The surface this nanobody covers is a patchwork of strands and loops, where small hydrophobic side chains lie among acidic ones and an aromatic ring sits to one side. It belongs to a lipoyl-binding domain-containing protein from Planctomycetota. All the structures and outcomes that follow come from computation, and none has been measured in the lab.

The target sequence: MASKERLIGRKSEFMKSRNPVTPVPIVVPDLGLGETPLVLSLWLVPQGSNVLEGDRVVELATNPATVDLLAPVAGECVRQFVDEDTIVFPGMVVAEILPEDVQK

The starting nanobody: EVQLVESGGGLVQPGGSLRLSCTASGMIFDRNPMGWYRQAPGNQRELAATISSKGNTNYADSVKGRFTISRDKNTVYLQMNSLKPEDTAVYYCHLLRITATRTFDEYWGQGTQVTVSS

Folding the sequences together gives this model.
């Protein structure tokens, strides 16, 4: 059986980045709340949007307070794994930021 | 006020199946994630599974692939397959009633015993 694979001309599409870029996760922190429920209450940025380090990305709700999770790096919020009004737990990954040089 | 009524617990042999159900009644809003938690004797209550109003699910690692949570409006189900002795616990239905201001009220059922033994 002949290979159907022709040489894919990927050389012109080769990324010229200095290093491979690994997505940085946004992880639900352990807030020391014991058994108090924690809810992902509001996405503050849409999936696919660009963010700066420190931008508010997602709001978590507790009783009686809210906590914002911030972008750990500048980049693109490439994935949001959890919808609003979902109970979340410490250690759960809720989003990923793909770092990039957004200033340039 | 919200009430949760569980059913479906019982005694089953290892490898068997049970289906738990829980019906919420009372002043229930649109935004009400539900779930099943379990507590074995001498242990703290732990998550088994949760489901949001939109159908998004979460499972504890110990039950993934064996348990399936689902819902029909204000009734939540837990299909438990391939049951093991370590699944023996009281299973509690749980509901959060999320308000428009993103605070919530927490409700628990009375619990239903699941026993998996030879």
């Amino acid at each position: 059986m002949a290979s159907k694979e022709r040489l894919i001309g990927r050389k012109s599409e080769f990324m010229k980045s200095r290093n491979p870029v690994t997505p940085v996760p946004i992880v639900v922190p352990d807030l020391g709340l014991g058994e108090t429920p924690l809810v992902l209450s509001l996405w503050l940025v849409p999936q696919g949007s660009n963010v700066l380090e420190g931008d508010r990305v997602v709001e978590l709700a507790t009783n009686p307070a809210t906590v914002d999770l911030l972008a750990p790096v500048a980049g693109e919020c490439v994935r949001q794994f959890v919808d609003e009004d979902t109970i979340v737990f410490p250690g759960m990954v809720v989003a990923e930021i793909l770092p990039e040089d957004v200033q340039k | 006020e919200v009430q949760l009524v569980e059913s479906g617990g019982g005694l089953v042999q290892p490898g068997g199946s049970l289906r738990l159900s829980c019906t919420a009644s009372g002043m229930i809003f649109d935004r009400n994630p539900m779930g099943w938690y379990r507590q074995a004797p001498g242990n703290q209550r732990e998550l088994a599974a949760t489901i949001s109003s939109k159908g998004n699910t979460n499972y504890a690692d110990s039950v993934k692939g064996r348990f399936t949570i689902s819902r029909d409006k204000n009734t939540v189900y837990l299909q438990m397959n391939s049951l093991k002795p370590e699944d023996t616990a009281v299973y509690y239905c749980h509901l959060l009633r999320i308000t428009a201001t993103r605070t919530f009220d927490e409700y628990w059922g009375q619990g239903t015993q699941v026993t998996v033994s030879s």

Residues are numbered sequentially along each chain, without an antibody numbering scheme. At the outset, the binder's CDR1 loop meets target Asp85 and Ile87. CDR2 and the nearby framework cover target Asp83, Thr86, Phe89 and Met92, while CDR3 stretches over Pro37, Val39, Glu59 and their neighbors. Every swap is made in the binder, and each variant is built on the best design so far, called the reference, and compared with it.

We begin with T57A, in CDR2, where Thr57 has no lasting contact with the target. The variant is predicted to bind more tightly and becomes the reference. Ala57 doesn't engage the target either, but things change around it: framework Arg45 forms a salt bridge with target Glu35, binder Thr50 reaches target Ile87, and binder Phe104 lets go of target Pro37. The smaller side chain may let the nanobody settle a little differently, though the contacts don't show how.

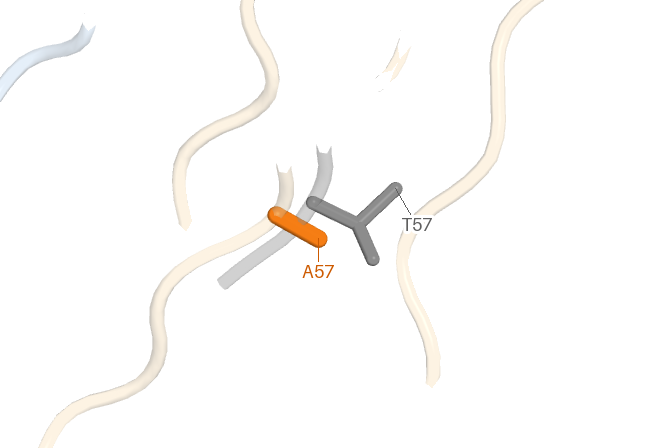
The T57A site, with no target residue near enough to draw; in these close-ups the old side chain is gray, the new one orange and target residues blue. Each close-up shows one of several predicted models, with close polar atoms joined by dashes; the text follows the consensus of the predictions, so the two can differ.

Next come two CDR3 swaps, T103S and E106L. Thr103 stays clear of the target, while Glu106 rests against target Pro37. Together they are predicted to weaken binding, and both are dropped. Leu106 still lies on Pro37, and Ser103 just grazes target Asn63. Leucine looks like a natural partner for a proline ring, but it finds no new contact, and it may leave a greasy side chain partly in water.

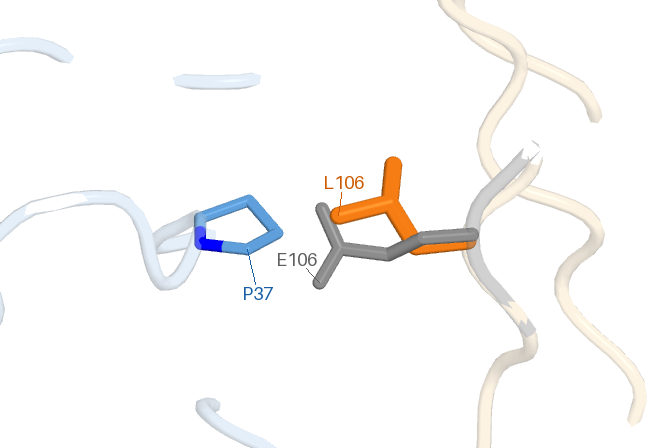
E106L beside target Pro37.

L96I and I98L trade two isomers within CDR3. Leu96 sits against target Pro37 and Ile87, and Ile98 against target Asp85. The prediction is much weaker binding, so the reference stands. Ile96 keeps both partners and adds target Val39, while Leu98 leaves Asp85 for Val39. The whole pose shifts, and although some contacts appear, binder Ser52 comes off target Thr86 and binder Arg45 no longer nestles against target Glu35. Isoleucine branches closer to the backbone than leucine, so shape probably matters here even when size and greasiness are unchanged.

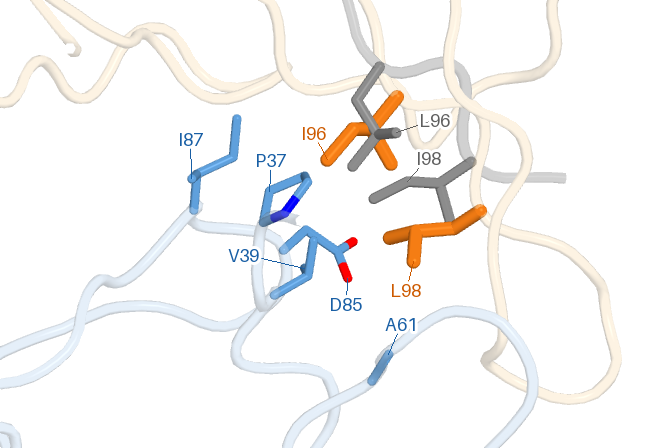
L96I and I98L among target Pro37, Val39, Ala61, Asp85 and Ile87.

Further along CDR3 are R102I and F104N. Arg102 makes a salt bridge with target Glu59. Phe104 spreads over target Val39, Ala61, Thr62 and Asn63, and its backbone hydrogen-bonds to Asn63. This variant is predicted to bind far more weakly and is set aside. Ile102 only skims the target from Ala61 to Thr66, and Asn104 only brushes Thr62 and Asn63. A charge pair and a broad aromatic contact vanish together, and either loss could account for much of the drop.

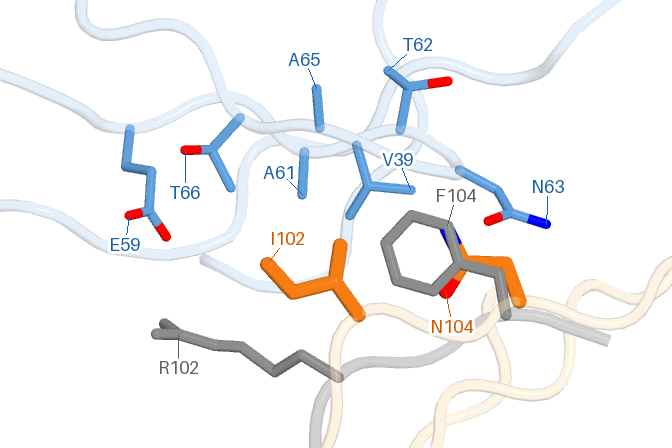
R102I and F104N near target Val39, Glu59, Ala61, Thr62 and Asn63.

L96W changes only the leucine that lies against target Pro37 and Ile87. Predicted binding falls sharply, and the swap is discarded. The nanobody can't be placed on the target with confidence, so there are no new contacts to trust. The likely reading is that a space suited to leucine cannot take tryptophan's double ring.

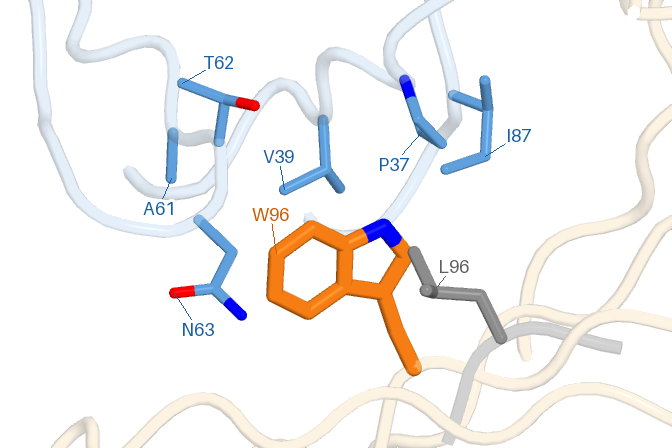
L96W with target Pro37, Val39 and Ile87 among the surrounding residues.

Y59I and I98G act on different loops. Tyr59, in CDR2, lightly brushes target Phe89, and Ile98 leans on target Asp85. The pair is expected to bind much more weakly, and neither swap is kept. Both new residues are out of steady reach of the target, and binder Ser52 loses target Thr86. Glycine removes the side chain that covered Asp85 and may also loosen CDR3, which makes it a plausible culprit, though this variant can't separate the two swaps.

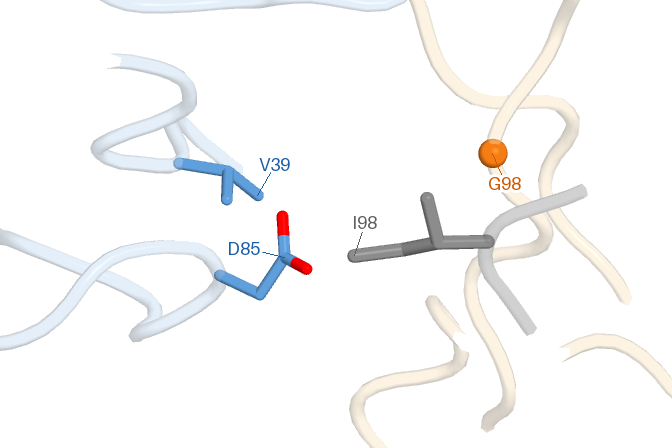
I98G near target Val39 and Asp85.

S52R and N56W both sit in CDR2. Ser52 touches target Thr86, and Asn56 lies against target Asp83 and Thr86 while hydrogen-bonding to the backbone of Asp83. Here the prediction is far weaker binding, leaving the reference as it was. No reliable arrangement of the complex emerges. Two compact polar residues have become bulky ones over the same small patch, so crowding is a reasonable guess.

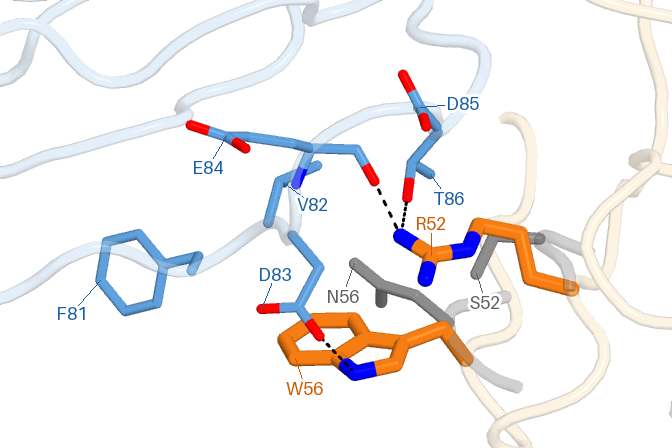
S52R and N56W facing the target stretch from Phe81 to Thr86.

In CDR1, D30S replaces an aspartate that has no regular partner on the target. Predicted binding is essentially unchanged, and the reference keeps Asp30. Ser30 is just as detached. Removing a negative charge might seem helpful against an acidic surface, but this one is probably too far away to matter.

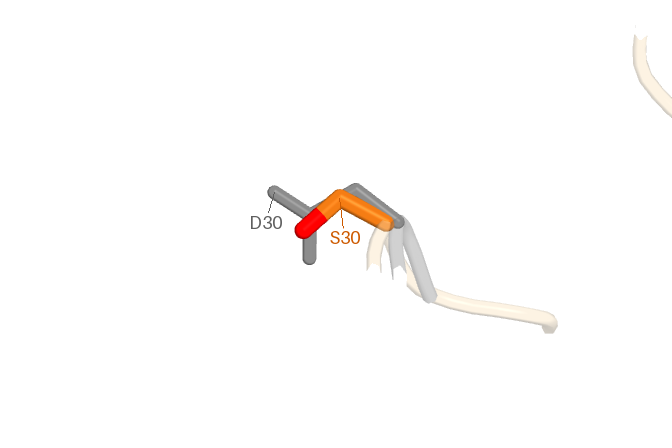
The D30S site, with no target residue close enough to be drawn.

L96F and F104Y return to CDR3, where Leu96 meets target Pro37 and Ile87, and Phe104 covers target Val39 and Ala61 through Asn63. The variant is predicted to bind much more weakly and goes no further. Its position on the target is too uncertain to read contacts from. A ring at 96 may be too bulky, in line with L96W, so the result says little about tyrosine at 104 by itself.

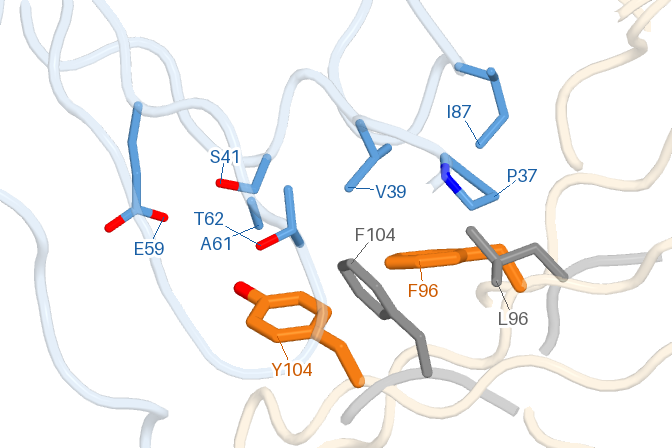
L96F and F104Y amid target Pro37, Val39, Glu59, Ala61 and Ile87.

Now S52R is paired with R102P. Ser52 is the neighbor of target Thr86, and Arg102 is the charge partner of target Glu59. Binding is predicted to be far weaker, and both swaps are abandoned. Arg52 does find partners, including a salt bridge to target Asp83 and a hydrogen bond to the backbone of Glu84, while Pro102 lies on target Pro64, Ala65 and Thr66. But the Glu59 bridge is gone, binder Asn56 loses its bond to the Asp83 backbone, and binder Asn58 and Ala60 lift off target Phe89. The new salt bridge apparently cannot pay for all that is disturbed.

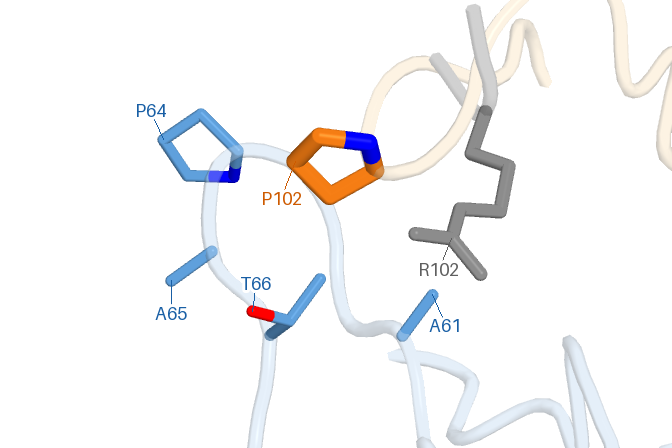
R102P by target Ala61, Pro64, Ala65 and Thr66, with the old binder laid onto the new pose.

T50K alters a CDR2 threonine that rests on target Ile87. The swap is predicted to weaken binding greatly, so Thr50 stays. No dependable complex comes out of the calculation. A long, charged lysine would face a hydrophobic patch, probably with little room and no acid to pair with.

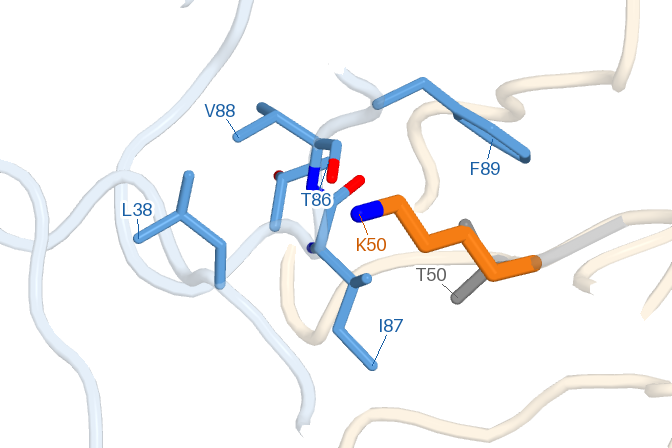
T50K near target Thr86, Ile87 and Phe89, with the variant laid onto the earlier design's pose.

T103S appears again, this time with E106Q. As before, Thr103 is off the target and Glu106 lies against target Pro37. This combination is predicted to bind more tightly, and both swaps join the reference. Ser103 makes no stable contact, and Gln106 stays on Pro37. Since the earlier E106L variant also carried Ser103, glutamine looks better than leucine at 106. It may help by shedding a negative charge near an acidic target while remaining polar, but the gain over the reference can't be assigned to either swap alone.

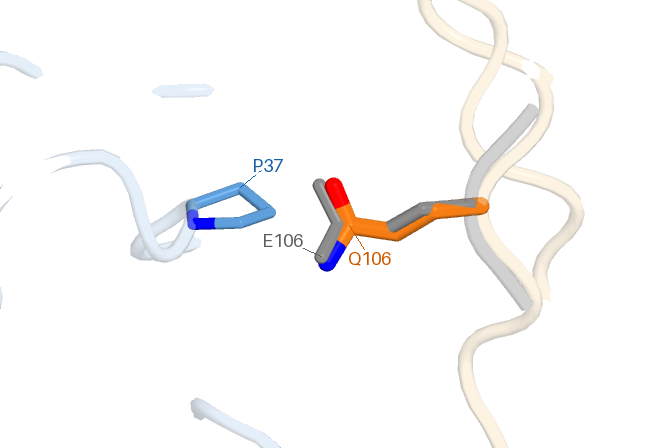
E106Q beside target Pro37.

Y59F and I98Y revisit the tyrosine that grazes target Phe89 and the isoleucine next to target Asp85. Weaker binding is predicted, and the reference holds. Phe59 grazes Phe89 much as tyrosine did, while Tyr98 stays against Asp85 and adds a hydrogen bond to it. Nothing in these contacts explains the decline. An extra hydrogen bond need not be a net gain, since both groups must give up water to form it.

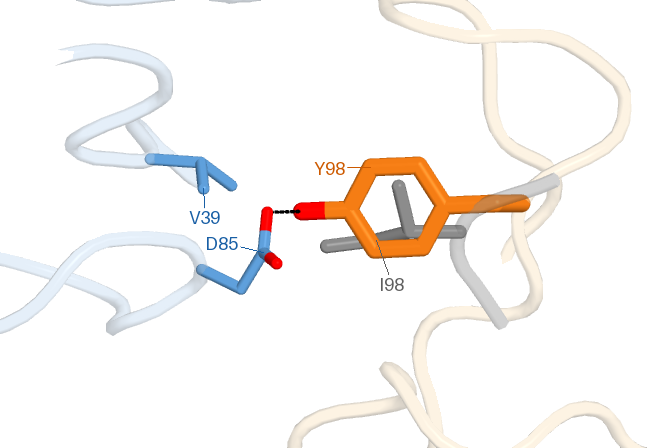
I98Y near target Val39 and Asp85.

R31Y and R102K each replace an arginine. Arg31, in CDR1, forms a salt bridge with target Asp85, and Arg102 forms one with target Glu59. The variant is predicted to bind more weakly and is not carried forward. Tyr31 makes only glancing contact with Asp85, and Lys102 has no consistent partner. Lysine keeps the charge but is shorter and lacks arginine's broad hydrogen-bonding tip, which may be why it misses Glu59. With both bridges lost at once, their separate worth is unknown.

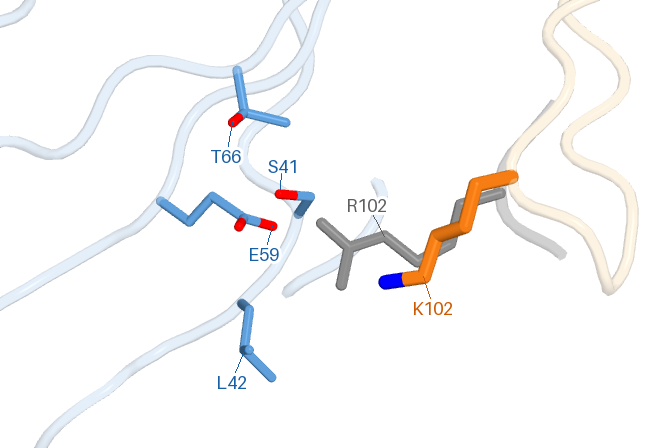
R102K near target Ser41, Leu42, Glu59 and Thr66.

S52N modestly enlarges the serine that sits by target Thr86. On its own, it lowers predicted binding, so serine remains. Asn52 hydrogen-bonds to target Asp83, Thr86 and the backbone of Glu84, which looks attractive. However, binder Asn56 loses its hold on Thr86, and framework Tyr37 loses a hydrogen bond to the backbone of target Glu35. As with arginine here, a larger residue seems to win its contacts at its neighbors' expense.

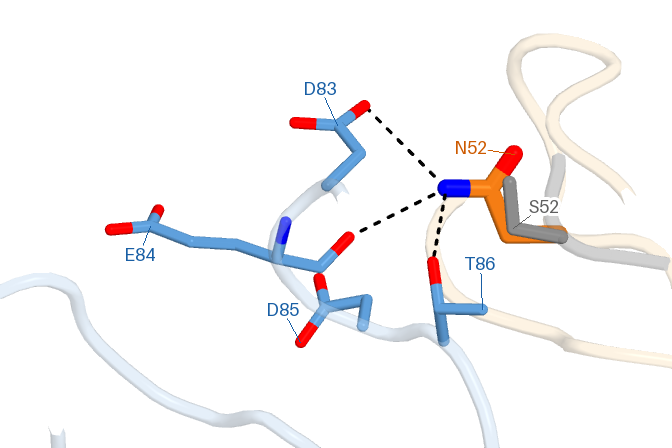
S52N against target Asp83, Glu84, Asp85 and Thr86.

N56Q and Y59I are both CDR2 swaps. Asn56 bonds to the backbone of target Asp83 and touches Thr86, while Tyr59 is at the fringe of target Phe89. The pair is predicted to bind more tightly and becomes the new reference. Gln56 keeps those interactions, adds a hydrogen bond to the backbone of target Phe81, and settles against Val82. Ile59 only brushes Phe89. Glutamine's extra reach is the likelier explanation, though neither swap is tested alone. The result also strengthens the suspicion that glycine was the trouble when Y59I was paired with I98G.

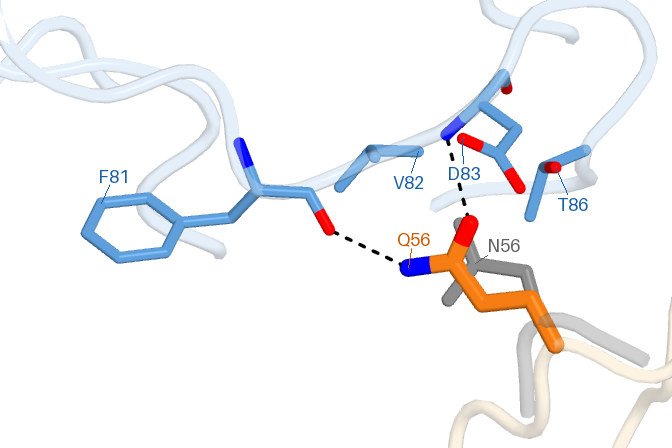
N56Q alongside target Phe81, Val82, Asp83 and Thr86.

L96D and R102K change the leucine on target Pro37 and Ile87 and the arginine paired with target Glu59. Predicted binding drops steeply, and the reference is retained. The complex has no trustworthy pose. Aspartate would put a charge against hydrophobic side chains, which is usually costly, and lysine has already failed to hold Glu59 in another variant, so both swaps may contribute.

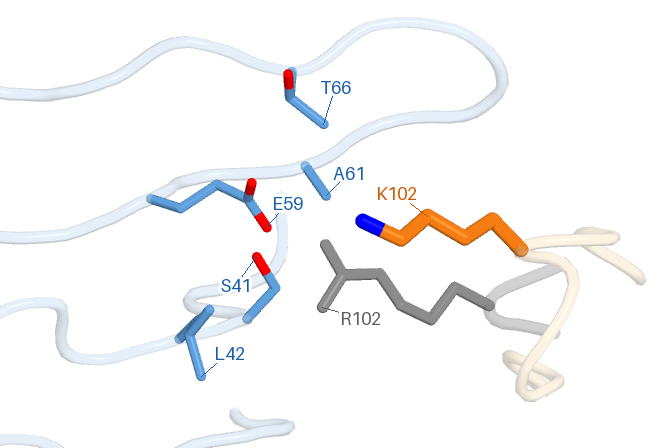
R102K near target Ser41, Glu59, Ala61 and Thr66, with the variant laid onto the earlier design's pose.

The best design overall carries N56Q, T57A, Y59I, T103S and E106Q. It is predicted to bind much more tightly than the starting nanobody, and its interface is modelled with confidence.

Its sequence: EVQLVESGGGLVQPGGSLRLSCTASGMIFDRNPMGWYRQAPGNQRELAATISSKGQANIADSVKGRFTISRDKNTVYLQMNSLKPEDTAVYYCHLLRITATRSFDQYWGQGTQVTVSS

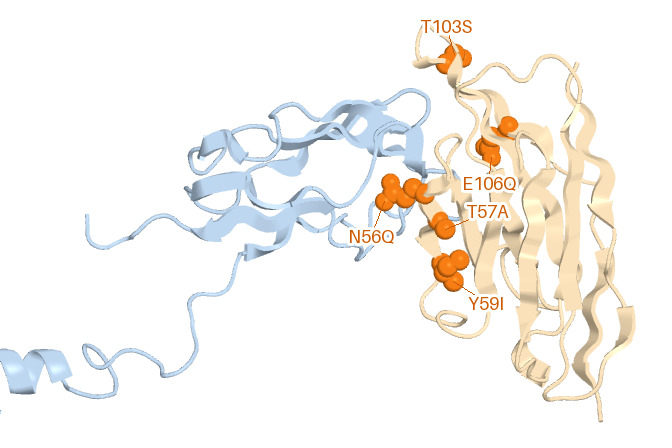
The whole final complex, with the target pale blue, the binder pale orange and the side chains that differ from the start shown as orange spheres.

For this target, the predictions favor a closely fitted hydrophobic center. Binder Leu96 belongs against target Pro37 and Ile87, and every variant that replaces it fares far worse, whether with an isomer, a ring or a charge. Around it, they favor keeping binder Pro33 and Thr50 on target Ile87, Ile98 by target Asp85, and Phe104 over target Val39 and Ala61 through Asn63, though the evidence for 98 and 104 comes from paired swaps and Pro33 is untested. Binder Leu47, Asn58 and Ala60, also untested, cover target Phe89.

The target's acids are met by arginines in the favored design, with binder Arg31 on Asp85, Arg45 on Glu35 and Arg102 on Glu59, where lysine appears to be a poor substitute. In CDR2 the predictions prefer a small serine at 52, alanine at 57 and a glutamine at 56 that can reach the target's backbone, and in CDR3 a neutral, polar glutamine at 106. They argue against bulk at 52 and 96, against charge facing target Ile87, and against new hydrogen bonds that displace contacts already in place.